Substitutions in a nanobody against archaeal phosphopantetheine adenylyltransferase

The target is an archaeal phosphopantetheine adenylyltransferase: MKVAVGGTFSPIHDGHIRLLKTALSKGTHIVIGLTSDKMASDKKGKIENFEKRKNKLKSKLEEIKTNTKWDIVKINSPIGVTLDERFDAIVVTPETIHNAEKINKKRKENGLEELKIIKVDLVLAEDGKPISSTRIRQNEIDKHGNLVKKERRP

The starting nanobody, numbered sequentially along its chain, is: QVQLVESGGGLVQAGGSLRLSCAASRRTFRSGTMAWFRQAPGKEREFVAKISWNGKIITYGDSVKGRFTISRDNAEYLVYLQMDSLKPEDTAVYYCAAARYYDDDSDSDYYDYWGQGTQVTVSS

Every structure and binding outcome described here is computed rather than measured.

Step 1 makes Y110I in the binder's CDR3 loop, where the tyrosine rests against target V81. The variant is likely to bind more avidly than the starting design and becomes the current lead. I110 only grazes target K74 and N76, but binder D103 settles against target G80 and V81, and binder R100 hydrogen-bonds to the backbone of target I72. Although some other contacts are lost, the smaller side chain may let the loop sit better.

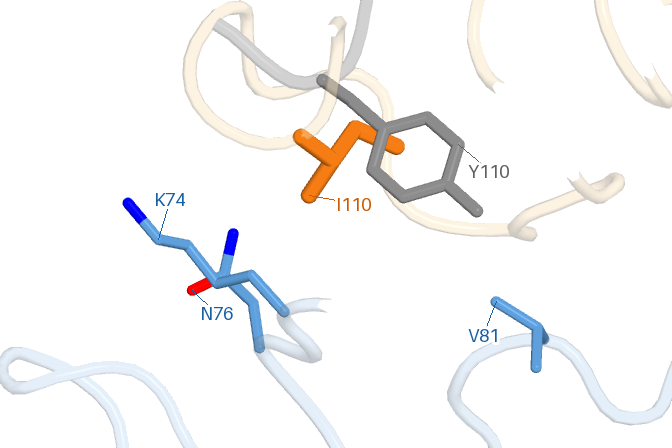
Y110I beside target K74, N76 and V81, with the old side chain gray, the new one orange and target residues blue. Only one of the repeated predictions is pictured each time, with dashes for its possible hydrogen bonds; the text counts only contacts that most of the models share.

Step 2 tries D103Y, replacing the aspartate that now lies against target G80 and V81. Predicted affinity stays about the same, so the lead is unchanged. Y103 touches only V81, and gains and losses elsewhere in the loop may cancel.

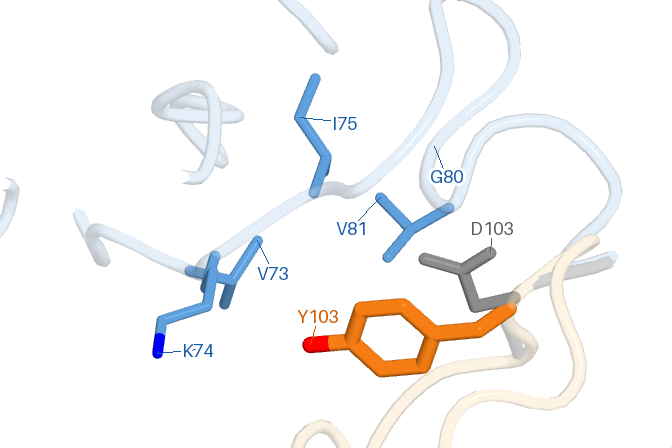
D103Y with target V73, K74, I75, G80 and V81.

Step 3 pairs R100D with D107K. Binder R100 forms a salt bridge with target D71 and hydrogen bonds with target I72 and R86, while binder D107 pairs with target K38. All told, the variant is predicted to bind more weakly and is dropped. Both salt bridges and the I72 bond vanish, and K107 sits near the like-charged K38. Either charge reversal could be responsible.

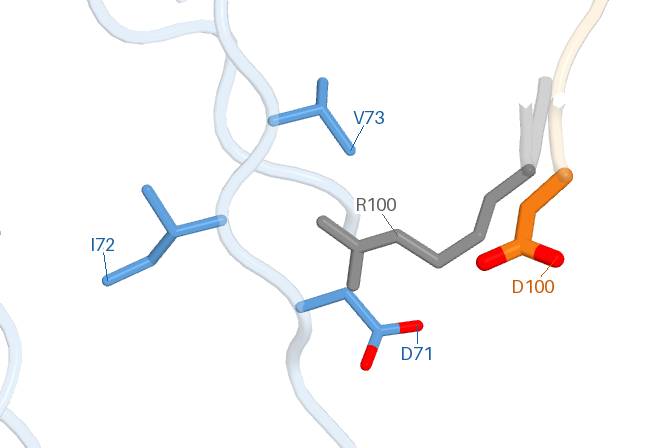
R100D with target D71, I72 and V73.

Step 4 combines G32D and Y102F. Binder G32, in CDR1, skims target D84 and R86; binder Y102 lies against target L83 and D84, its backbone bonding to D84. Under these substitutions, modelled binding is worse, and the lead stands. F102 keeps the tyrosine's contacts, whereas D32 finds no stable partner and binder N54 loses contacts with target E85. An added acid near the target's D84 and E85 is a plausible cause, though it is not tested alone.

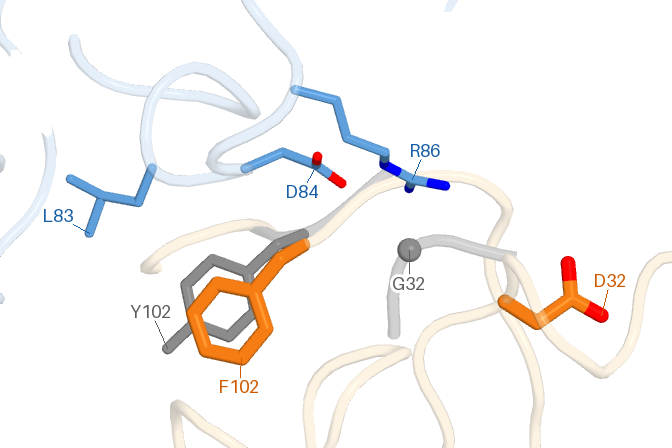
Y102F and G32D with target L83, D84 and R86.

Step 5 makes Y102W and D103S, at positions touching target L83 and D84, and target G80 and V81, respectively. In silico, the pair should lower affinity, so it is set aside. W102 preserves the old contacts, but S103 hardly reaches its neighbours. Lost packing at 103 may be the cost, although the tryptophan's bulk cannot be excluded.

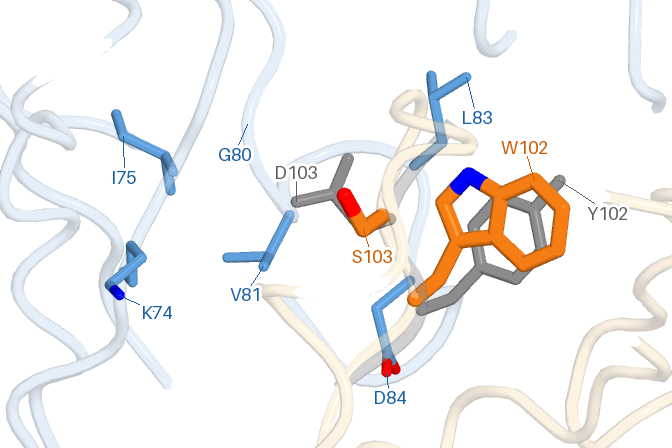
Y102W and D103S with target K74, I75, G80, V81, L83 and D84.

Step 6 makes Y101S. This tyrosine nestles among target K2, V31, V73, V81, D84 and F87 and hydrogen-bonds to target H29 and D71. The variant is likely to bind far less avidly than the current lead and is discarded. It cannot be placed reliably on the target, suggesting that the ring anchors the interface in a largely hydrophobic pocket that serine cannot fill.

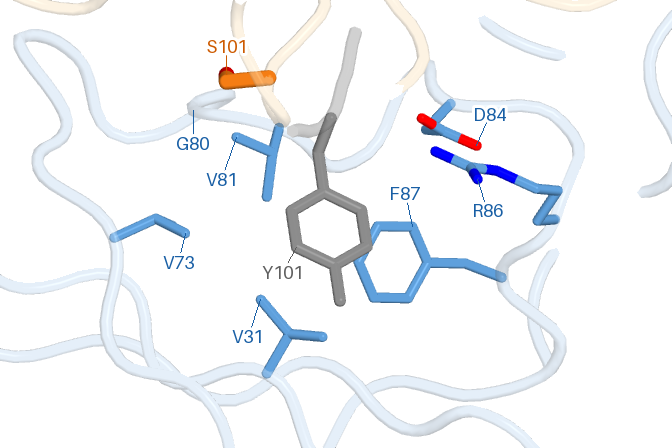
Y101S laid onto the earlier design's pose, with target V31, V73, G80, V81, D84, R86 and F87.

Step 7 joins I57F and R100V. Binder I57, in CDR2, touches target N110, and binder R100 engages target D71, I72 and R86. Predicted affinity drops sharply, and neither substitution is kept. The nanobody docks differently, with F57 against target T93, P94, I97 and K119 and the V100 backbone bonded to target R18. Added bulk at 57, lost polar contacts at 100, or both may undermine the original pose.

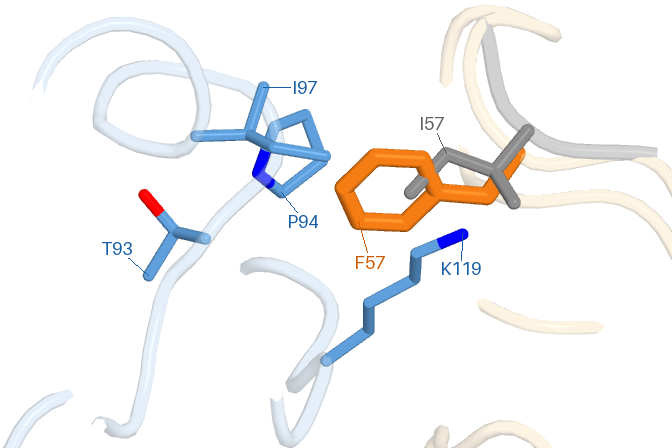
I57F with target T93, P94, I97 and K119, the old binder laid onto the new pose.

Step 8 introduces W53R and D104Y. Binder W53 leans on target E85 and R86, and binder D104 on target L83. Overall, the variant is expected to bind more strongly, and it becomes the current lead. Y104 covers target I79 and L83 and makes a backbone-to-backbone hydrogen bond with target G80, while R53 touches R86 despite their like charges. A ring plausibly suits that hydrophobic patch better than a carboxylate, but the two contributions cannot be separated here.

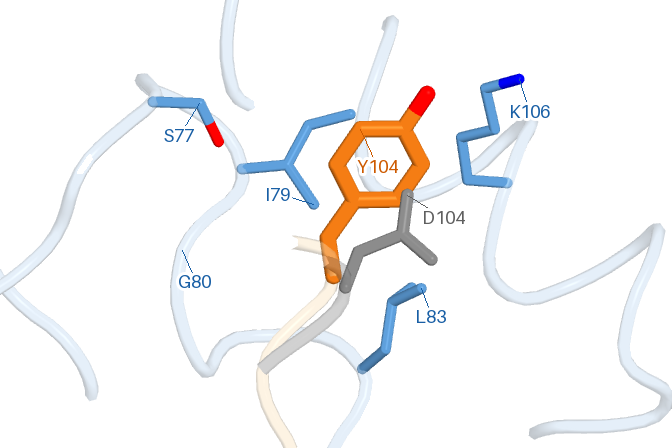
D104Y with target S77, I79, G80, L83 and K106.

Step 9 makes R100Q and D103Q. The arginine still engages target D71, I72 and R86, and the aspartate target G80 and V81. With both glutamines, computed binding is better, and this variant takes over as the current lead. Q100 trades the D71 salt bridge for a hydrogen bond and gives up I72, while Q103 bonds to the backbone of target K74. Long, neutral polar side chains seem to suit these target strands, though the gain belongs to the pair.

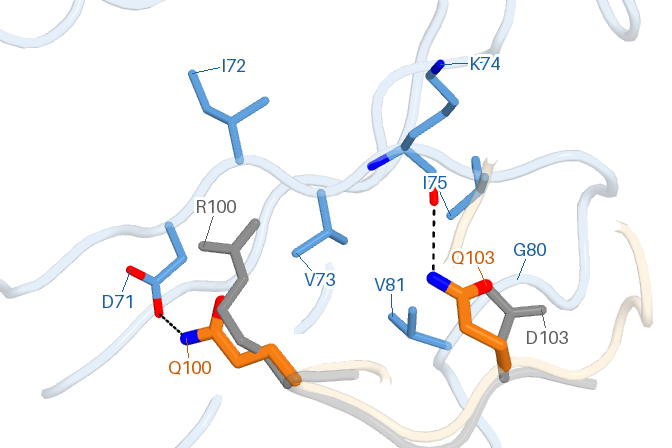
R100Q and D103Q with target D71, I72, V73, K74, I75, G80 and V81.

Step 10 tries S31V and G32N in CDR1. Both old residues brush target R86, and G32 also brushes target D84. In silico, this should reduce affinity, so the lead stays. V31 remains peripheral and N32 makes no lasting contact, which explains little. Both variants replacing G32 fare worse, hinting that the loop needs glycine's small size or flexibility.

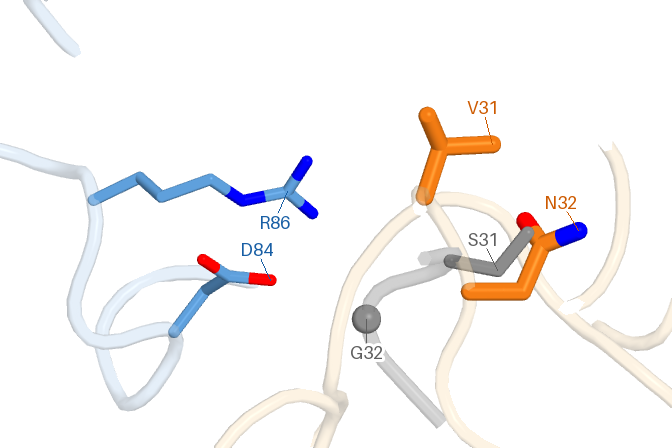
S31V and G32N with target D84 and R86.

Step 11 makes Y104I, where the tyrosine covers target I79 and L83 and bonds through its backbone to target G80. The variant is likely to bind much less avidly than the current lead and is rejected. I104 still touches I79 and L83, but the G80 bond goes, as do the bonds from binder Y101 to target H29 and D71. Hydrophobicity alone seems insufficient; branching near the backbone may distort the loop.

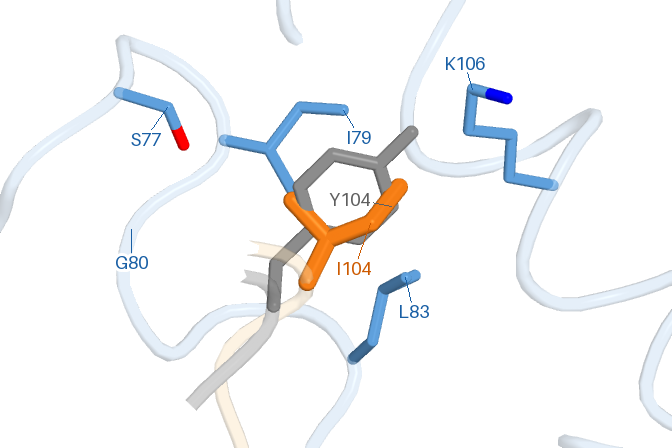
Y104I with target S77, I79, G80, L83 and K106.

Step 12 combines Y102V and I110L. The tyrosine contacts target L83 and D84, and the isoleucine target K74. Predicted affinity holds roughly steady, and the lead is retained. V102 keeps the packing and backbone bond, suggesting that a ring is unnecessary there. L110 adds contacts with target I75 and N76 without evident benefit.

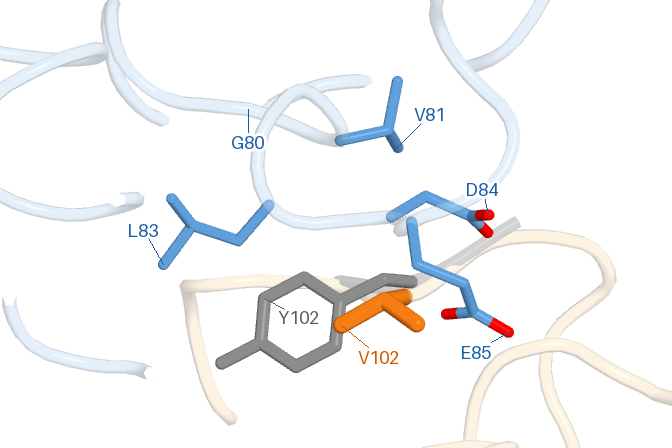
Y102V with target G80, V81, L83, D84 and E85.

Step 13 makes Y102D alone, again replacing the tyrosine on target L83 and D84. On balance, the variant is predicted to bind about as well and is not adopted. D102 loses L83 and lies near the acidic target D84 and E85, yet keeps its backbone bond to D84. This position probably works mainly through its backbone.

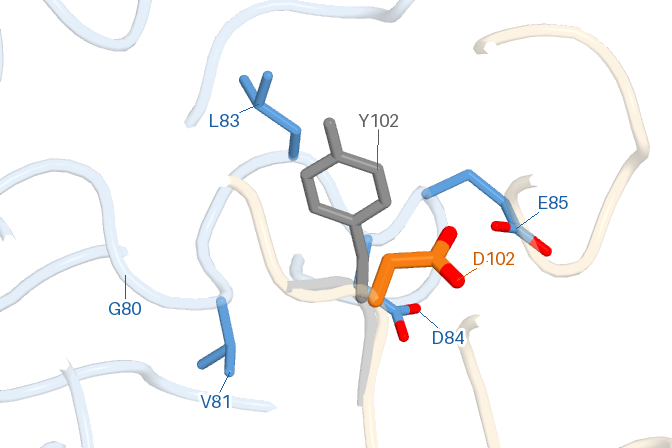
Y102D with target G80, V81, L83, D84 and E85.

Step 14 pairs R53L with D109E. In the current lead, R53 lies against target E85 and R86 and forms a salt bridge with E85, while binder D109 hydrogen-bonds to target N76. Under this pair, modelled binding is worse, so both are left behind. L53 touches only R86, whereas E109 keeps the N76 bond and reaches target K74. The lost salt bridge is a likely cause, though it is not isolated.

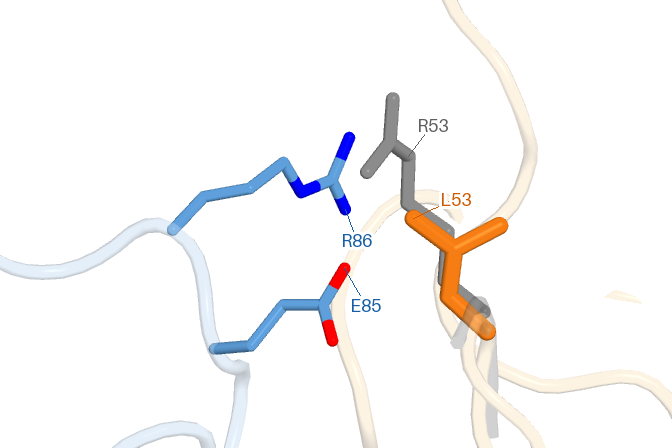
R53L with target E85 and R86.

Step 15 makes Q103T, replacing the glutamine bonded to the backbone of target K74. In silico, this should lower affinity greatly, and the lead stands. T103 loses that bond and only skims target G80 and V81. Like serine earlier, threonine may be too short to engage this surface well.

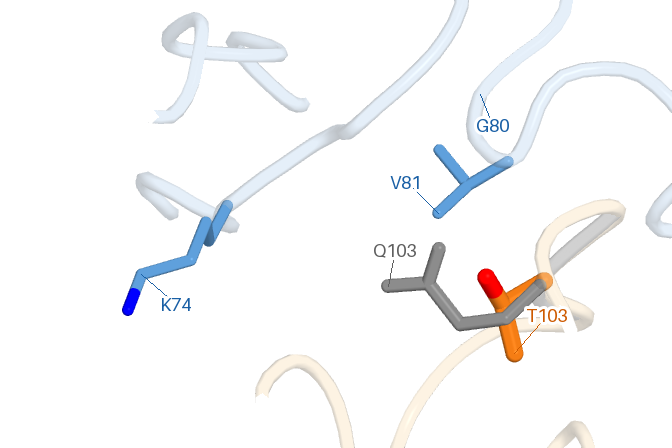
Q103T with target K74, G80 and V81.

The best design overall comes from step 9. It carries W53R, R100Q, D103Q, D104Y and Y110I and is predicted to bind far better than the start, with a confidently modelled interface: QVQLVESGGGLVQAGGSLRLSCAASRRTFRSGTMAWFRQAPGKEREFVAKISRNGKIITYGDSVKGRFTISRDNAEYLVYLQMDSLKPEDTAVYYCAAAQYYQYDSDSDIYDYWGQGTQVTVSS

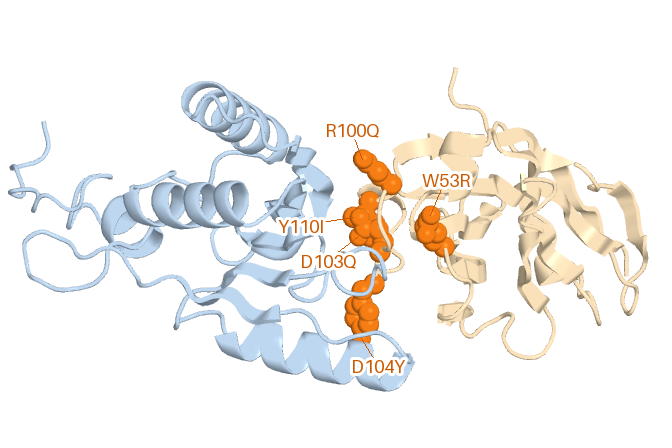
The whole final complex, target pale blue and binder pale orange, with side chains that differ from the start as orange spheres.

The predictions favor an interface carried by CDR3. Its core is binder Y101 in the pocket around target V31, V73, V81 and F87, binder Y104 over target I79 and L83, and binder Q103 reaching the backbone of target K74. Paired substitutions lend more tentative support to glutamine at binder 100 facing target D71, arginine at 53 facing target E85, aspartate at 107 facing target K38, and glycine at 32. Binder position 110 prefers an aliphatic residue to tyrosine, while 102 accepts quite different side chains with its backbone bond intact. The predictions argue against shrinking 101, placing short hydroxyl side chains at 103 or isoleucine at 104, and reversing charges that complement the target.